How can a binder cover exposed greasy side chains while also satisfying the charged and polar groups around them? That was the problem posed by this site on the outer membrane protein assembly factor BamE from Rhizomicrobium. The binder was a nanobody, numbered here sequentially along its chain. All structures were computed, and each change's effect on binding was likewise judged computationally rather than measured.

The target sequence was: MAVQPPAPLPTPAPARPKRIVKEETKEPERLASVDPKSLIGLQPNAVERLLGSPTNVTRSTPSLVWTYAGQGCSFKVVFYPDIKTESFHALKFSASNGEDNSCIRNILTVKSNGPS

The starting nanobody was: DVQLVESGGGLVQAGGSLRLSCAASGFTFNTLMMYWGRQAPGKGREWVSGIDEDTGDTAYASSVKGRFTISRDNAKNTLYLQMNNLKPEDTALYYCVKLVLTISRGGRRLVYRFYWGQGTQVTVSS

Predicted structure:
């Protein structure tokens, strides 16, 4: 007669994934880089701090549209009214050439070289 | 001193109509747009309709499109909302909002400012 107690199963430890590398330490900030997606949800004053004053402001009811002129492209930020917070928030953006990242970099270069 | 005064609310049966008015006075800033908003009991505020003060372009929330019409009488500085085929779900406090562009305090930056009326109650009974 051989009665053996059942062996306990080891509990697998959950793998410690390395923290997802976030780009919040975007060291290339010295290249005047702004991720266009980071504009979504920002109020106009926050967008102004990132991109400077728009070249032109137009309206597309119920929204406001800010346009930034660059070299060979224009970049638009569309603000939708948020009645709850009594403000506008950026809802959309687009570059005229479809190249959002390169267009926003171009606009930031123009702003950093603007007249003083 | 700026003022927005809504009127025209009331009790109406489902399928009925009401016309809301919003009289604006005391504004010296350029108005960019006017909106109608509403707040149903126990719910947050929602945007209903808007009109561009210069072009007259209009827009509507999907829940009211085809039933509500926003308009403006520039001579009387009055905003209107014609509400047709009202439903119980349209029961809310309705208020007008005036969006103006002005200069920030102490600065030369342009800022957008929202001004609100006190609202007028619309109650749609089934």
């Amino acid at each position: 007669m051989a009665v053996q107690p059942p062996a306990p199963l080891p509990t697998p430890a959950p793998a410690r994934p390395k923290r997802i590398v976030k780009e919040e330490t975007k060291e290339p900030e010295r290249l005047a880089s702004v991720d266009p997606k980071s504009l979504i949800g920002l109020q106009p004053n926050a967008v102004e701090r990132l991109l400077g004053s728009p070249t032109n402001v137009t309206r597309s009811t119920p929204s406001l549209v800010w346009t930034y002129a660059g070299q060979g492209c224009s970049f638009k930020v569309v603000f939708y009214p948020d009645i709850k917070t009594e403000s506008f928030h950026a809802l959309k953006f687009s570059a005229s050439n479809g190249e959002d990242n390169s267009c926003i970099r171009n606009i930031l270069t123009v702003k950093s070289n603007g007249p003083s | 001193d700026v003022q927005l005064v809504e009127s025209g609310g009331g009790l109406v049966q489902a399928g009925g109509s009401l016309r809301l008015s919003c009289a604006a006075s005391g504004f010296t800033f350029n108005t960019l747009m006017m909106y109608w908003g509403r707040q149903a009991p126990g719910k947050g505020r929602e945007w209903v309709s808007g009109i561009d003060e210069d072009t007259g372009d209009t827009a509507y929330a999907s829940s009211v499109k085809g039933r509500f019409t926003i308009s403006r009488d520039n001579a009387k500085n009055t905003l209107y909302l014609q509400m047709n085929n009202l439903k119980p779900e349209d029961t809310a406090l309705y208020y007008c909002v005036k969006l103006v562009l002005t200069i920030s305090r102490g600065g030369r930056r342009l800022v957008y400012r929202f001004y609100w009326g006190q609202g007028t109650q619309v109650t749609v009974s089934s």

We began with R109H and L110R in the nanobody's CDR3, where neither original residue had a steady target contact. The modelled interface improved greatly, and this candidate became the current lead. His109 hydrogen-bonded to the target's Glu48, and Arg110 lay against its Val57. The pair apparently extended the binding surface, though their shares could not be separated.

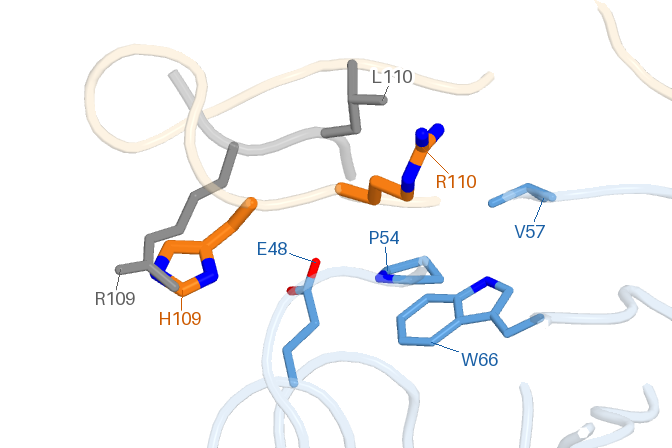
R109H and L110R near target Glu48, Pro54, Val57 and Trp66, with old side chains gray, new ones orange and target residues blue. Each close-up shows one of several predicted models, with close polar atoms joined by dashes; the discussion ignores those that don't recur across predictions.

Next came L32F in CDR1 and F114W in CDR3. Leu32 had rested on the target's Arg59, and Phe114 on its Pro81, Glu86, Ser87 and Phe88. Predicted affinity was far lower. Both replacements kept those partners, and Trp114 added target Ile83 and a hydrogen bond to the Glu86 backbone. However, the newly won contacts at binder positions 109 and 110 vanished, perhaps because the larger rings shifted the nanobody.

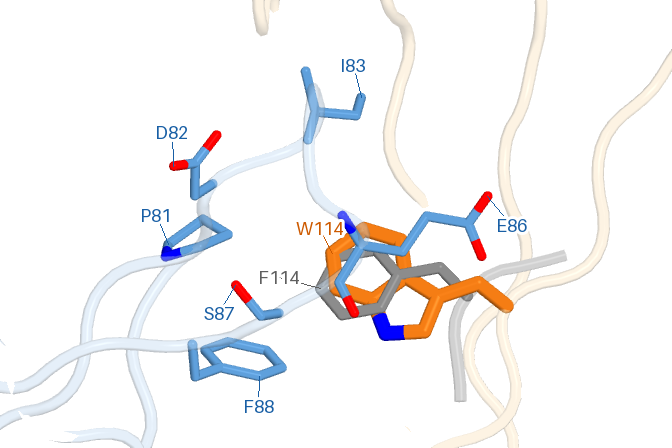
F114W beside target Pro81, Ile83, Glu86, Ser87 and Phe88.

Another candidate combined L32F with D54R in CDR2 and L101E in CDR3. Leu32 had touched the target's Arg59, Asp54 had formed a salt bridge with it, and Leu101 had no regular partner. The calculation disfavored this set. Phe32 and Arg54 were disengaged, Glu101 only grazed target Val57, and binder Asp57 lost its backbone hydrogen bond to target Thr61. Putting a positive charge near Arg59 plausibly contributed.

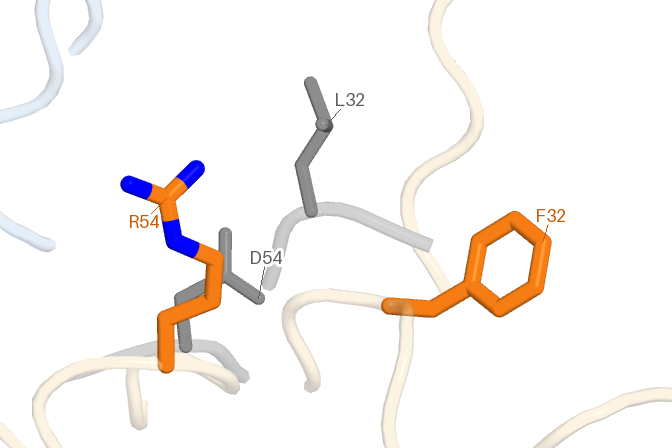
L32F and D54R, with the old binder overlaid on the new pose and no target residue near enough to draw.

We then saw D52E and D57S in CDR2, together with F114Y. Asp52 had paired with the target's Arg59, Asp57 had bonded to its Thr61, and Phe114 had covered the patch around its Phe88. This candidate was predicted to bind much more weakly. No reliable pose emerged, so we could only suspect that even conservative changes in length or polarity upset the fit.

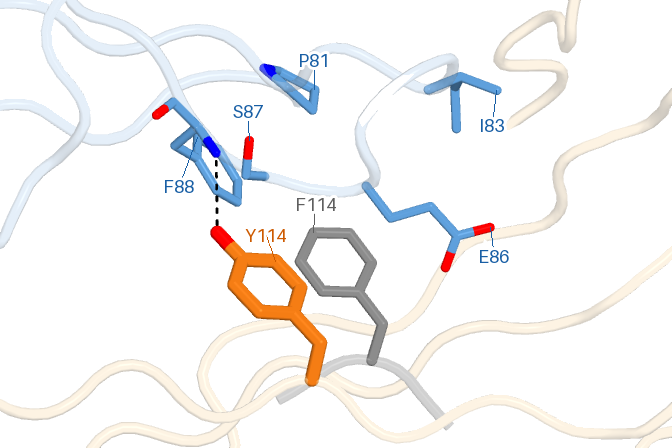
F114Y with target Pro81, Ile83, Glu86, Ser87 and Phe88.

T31G in CDR1 arrived with L99V and R113D in CDR3. Of the old residues, only Leu99 had a steady partner, the target's Phe88. Predicted affinity was higher, and this became the current lead. Val99 still touched Phe88, while Gly31 and Asp113 stayed unengaged. Binder Met33 exchanged target Thr61 for Leu64 and Phe88. The smaller valine may have made room, but the contacts did not establish a cause.

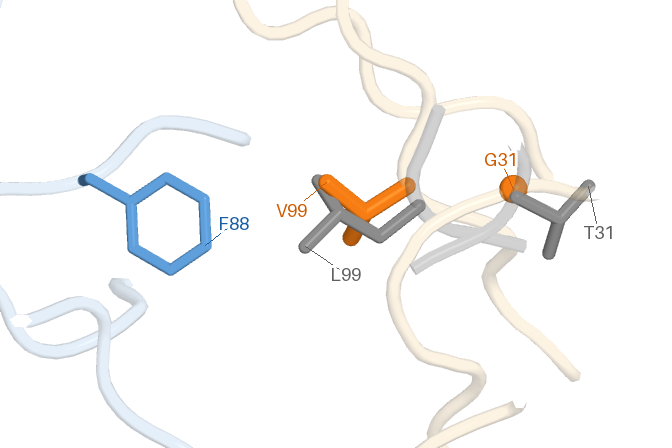
L99V and T31G, with target Phe88.

L32Y and Y112W followed. Leu32 had leaned on the target's Arg59, while Tyr112 in CDR3 had nestled among its Pro44, Leu64, Trp66 and Phe88, hydrogen-bonding to Trp66. The modelled interface deteriorated sharply, leaving no trustworthy pose. Tryptophan is bulkier and lacks tyrosine's hydroxyl, which may have mattered, although Tyr32 could also have been responsible.

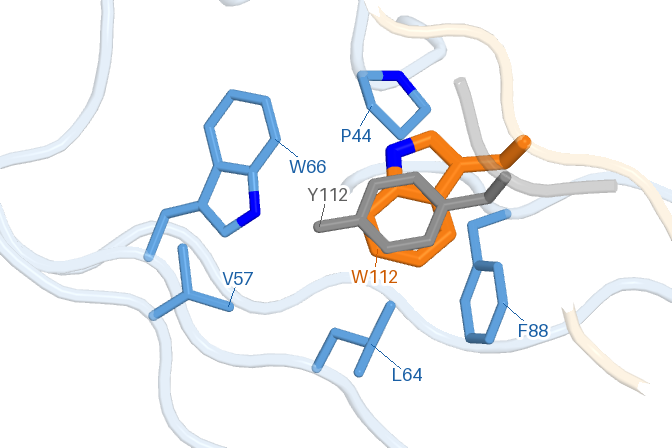
Y112W among target Pro44, Val57, Leu64, Trp66 and Phe88.

The next mutations were L32M, G50L and F114L. Leu32 had met the target's Arg59, Gly50 in CDR2 had brushed its Thr61, and Phe114 had lain against the Phe88 patch. The combination was computed to be highly unfavorable and could not be placed with confidence. Crowding at the former glycine and loss of a flat aromatic face were both possible reasons.

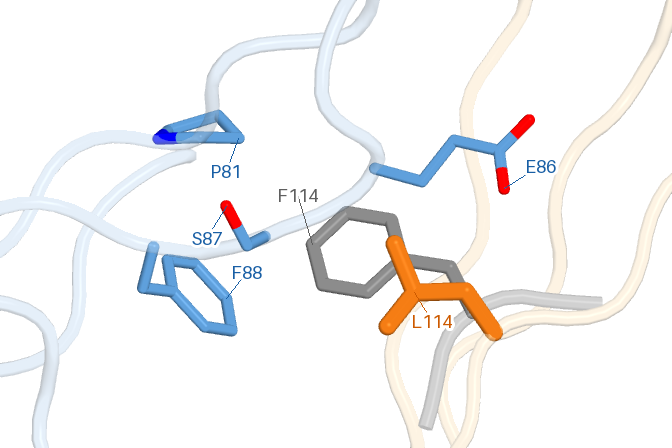
F114L overlaid on the earlier design's pose, with target Pro81, Glu86, Ser87 and Phe88.

Y112S and F114G changed the CDR3 rings that had flanked the target's Phe88, with Tyr112 also reaching its Trp66 and Phe114 its Pro81. Predicted affinity fell steeply. The pose was uncertain, but such small residues would presumably have left much of that hydrophobic surface uncovered.

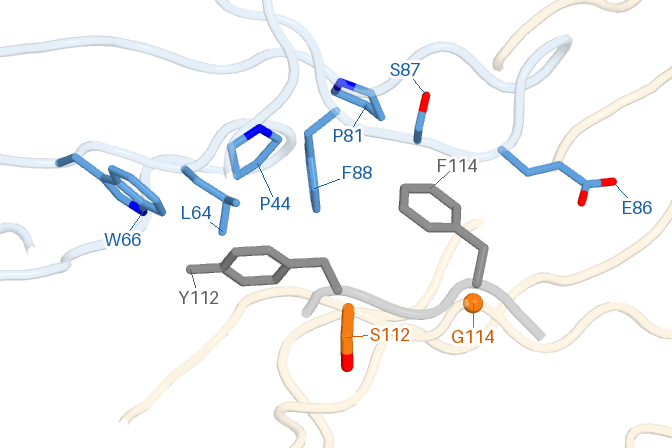
Y112S and F114G on the earlier design's pose, with target Pro44, Leu64, Trp66, Pro81 and Phe88.

Y35G, Y112W and F114N altered those same Phe88-facing positions along with Tyr35 in CDR1. That tyrosine had touched the target's Pro62 and Pro81 and hydrogen-bonded to the Pro62 backbone. The calculation strongly disfavored this candidate and gave no dependable arrangement. Glycine could not have supplied that side-chain bond, and asparagine was probably a poor substitute for a nonpolar ring.

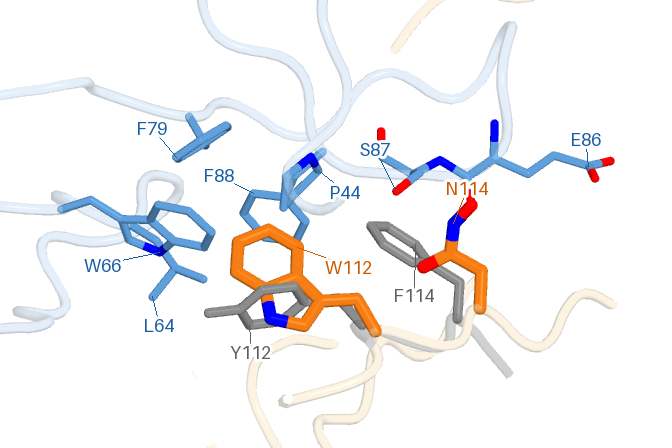
Y112W and F114N near target Pro44, Leu64, Trp66, Glu86 and Phe88.

Then came M33Y in CDR1, with V100T and R108Q in CDR3. Met33 had contacted the target's Arg59, Pro62, Leu64 and Phe88. Val100 had no steady partner, and Arg108 had skimmed target Glu48 and Ser53. This candidate was predicted to bind more tightly and took over as the current lead.

Tyr33 gave up Leu64 but kept the other partners, added target Thr61 and Ser63, and hydrogen-bonded to the backbone of Ser60, Thr61 and Ser63. Gln108 made a backbone hydrogen bond to target Ser53, while Thr100 stayed unengaged. Tyrosine's ring and hydroxyl seemed well suited to a turn offering both nonpolar surface and exposed backbone, though that mutation was never tested alone.

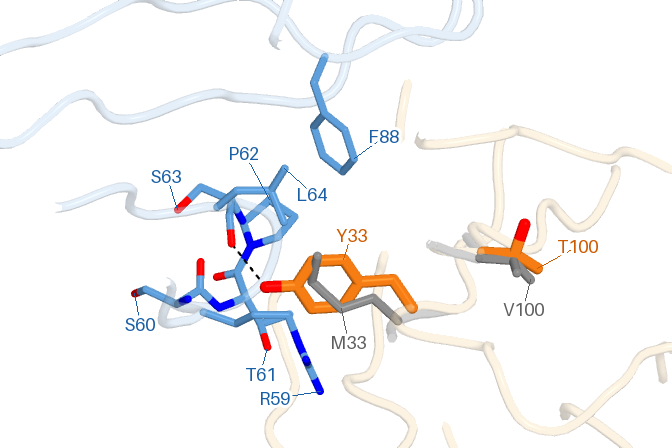
M33Y and V100T, with target Arg59 through Leu64 and Phe88.

The following candidate carried Y33Q, D52Y and A59Q. Tyr33 had bonded to the target's turn, Asp52 had paired with its Arg59, and Ala59 in CDR2 had touched its Thr61. Much weaker binding was predicted, without a credible pose. Losing a ring and a salt bridge while enlarging the alanine offered several possible explanations.

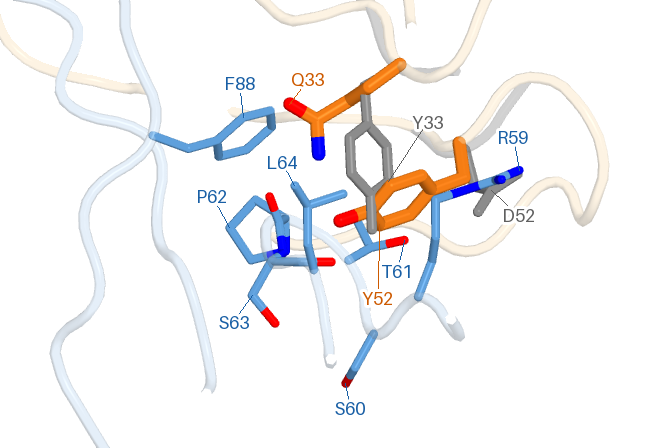
Y33Q and D52Y on the earlier design's pose, beside target Arg59 through Leu64 and Phe88.

Y33E, Y35F and D52F replaced the tyrosines that had bonded to the backbone around the target's Pro62, plus the aspartate facing its Arg59. The result was computed to be very unfavorable. The binding geometry was unresolved, but phenylalanine could have preserved neither Tyr35's hydrogen bond nor Asp52's charge pairing.

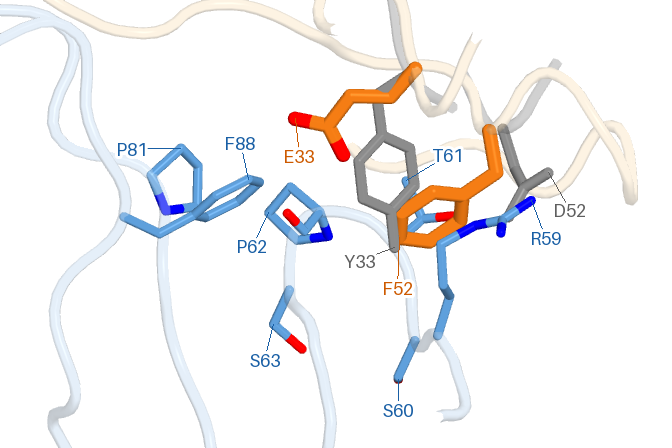
Y33E and D52F on the earlier design's pose, with target Arg59 through Ser63, Pro81 and Phe88.

Y33L was also tried with V99L and R110L, both returns to starting residues. Tyr33 had occupied the target's turn, and Val99 had touched its Phe88. Arg110 by now lay along target Pro54, Val57 and Trp66, with a backbone hydrogen bond to Glu48. The modelled interface deteriorated severely, and no pose was convincing. Leucine probably could not replace tyrosine's hydroxyl or arginine's reach.

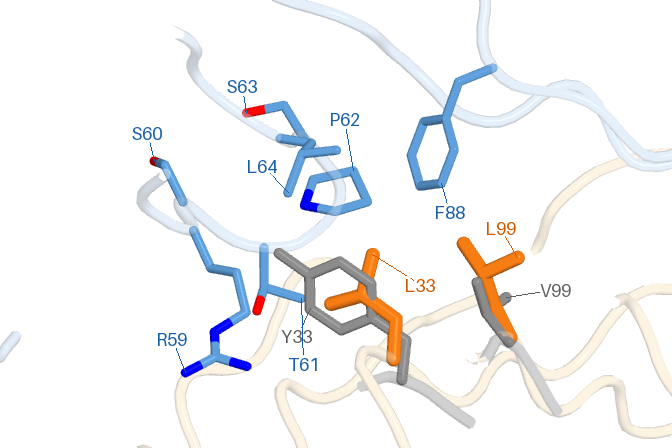
Y33L and V99L near target Arg59 through Leu64 and Phe88.

G107D and F114I both lay in CDR3, where Gly107 had grazed the target's Ser53 and Phe114 had covered its Pro81, Glu86, Ser87 and Phe88. Predicted affinity dropped greatly. Asp107 found no steady partner, and Ile114 kept all its neighbors except Phe88. Binder Tyr33 lost Phe88 too, Trp47 lost target Ile83, and Asp57 lost its bond to target Thr61. This suggested that the ring had helped seat the wider interface, although Asp107 could have contributed to the loss.

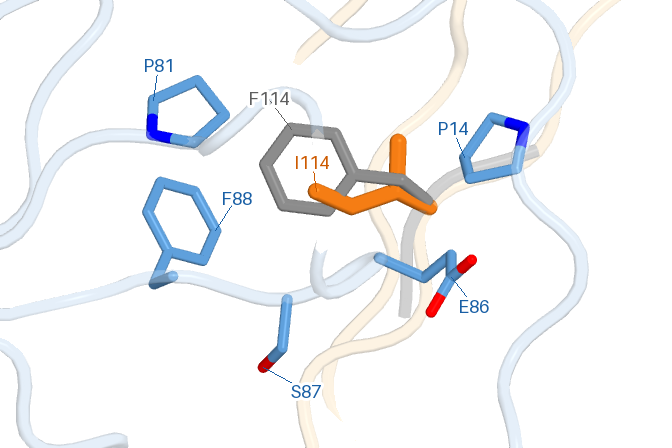
F114I with the old binder overlaid on the new pose, near target Pro81, Glu86, Ser87 and Phe88.

D52E, A59Y and F114M changed residues that had contacted the target's Arg59, Thr61 and Phe88 patch, respectively. The calculation weighed heavily against them. With no secure pose, we could only infer that a longer acid, a bulkier neighbor for Thr61 or a flexible replacement for the ring fitted poorly.

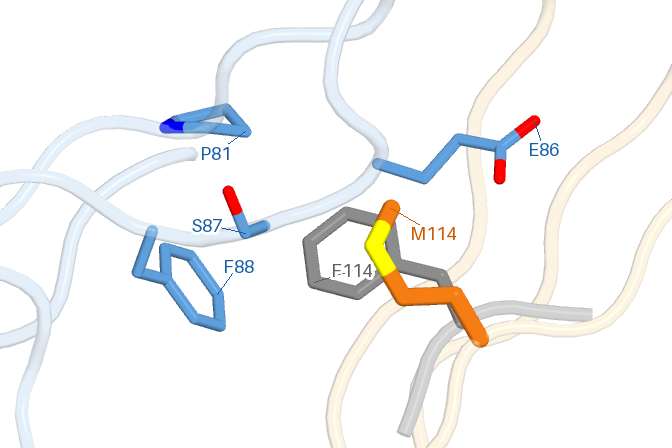
F114M on the earlier design's pose, with target Pro81, Glu86, Ser87 and Phe88.

Y33L, Y35K and F114H replaced the tyrosines around the target's Pro62 and the phenylalanine against its Phe88. This candidate was predicted to bind far more weakly, and its placement remained doubtful. Leucine lacked a hydroxyl, while lysine and histidine may have been too polar for these surfaces.

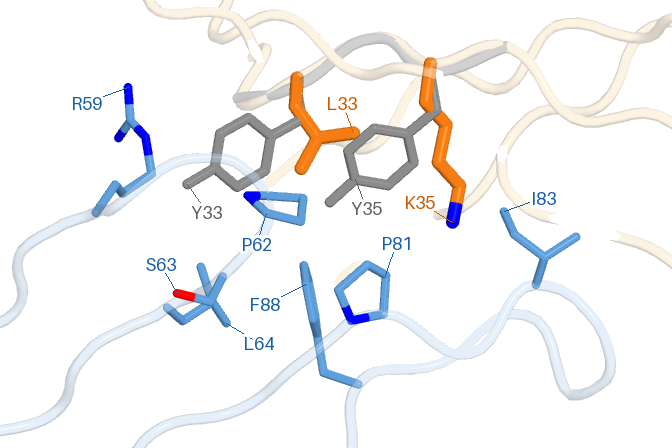
Y33L and Y35K on the earlier design's pose, near target Arg59, Pro62, Leu64, Pro81 and Phe88.

The best design overall therefore carried T31G, M33Y, L99V, V100T, R108Q, R109H, L110R and R113D. Its interface was modelled with confidence, and its predicted affinity was far higher than at the start.

Its sequence was: DVQLVESGGGLVQAGGSLRLSCAASGFTFNGLYMYWGRQAPGKGREWVSGIDEDTGDTAYASSVKGRFTISRDNAKNTLYLQMNNLKPEDTALYYCVKVTLTISRGGQHRVYDFYWGQGTQVTVSS

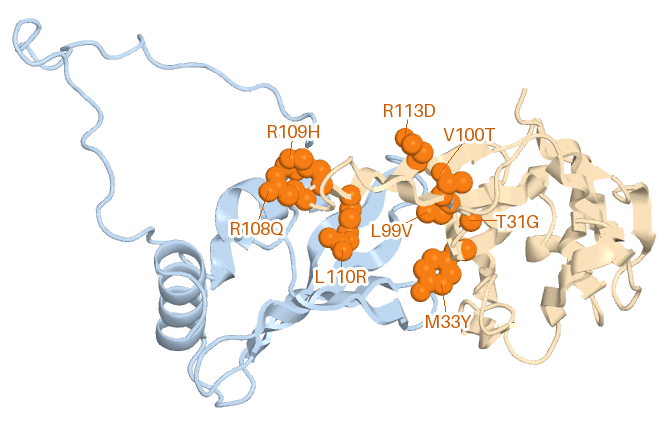
The final complex, with the target pale blue, the binder pale orange and side chains differing from the start as orange spheres.

What, then, did this target want? The predictions favored binder tyrosines at 33 and 35, packing against the target's Pro62 turn and bonding to its backbone. They favored Tyr112 and Phe114 around target Phe88, with Val99 alongside, and aspartates at 52 and 54 facing target Arg59. Binder Gln108, His109 and Arg110 added polar bonds and packing toward target Glu48, Ser53 and Val57, while framework Arg45, Trp47, Tyr95 and Trp116 covered target Ile83 and Glu86.

Because mutations always came in groups, these preferences remained inferences. Still, the calculations argued against replacing those aromatic rings, even with other rings, against altering the acids near target Arg59, and against adding bulk at binder positions 32, 50 and 59.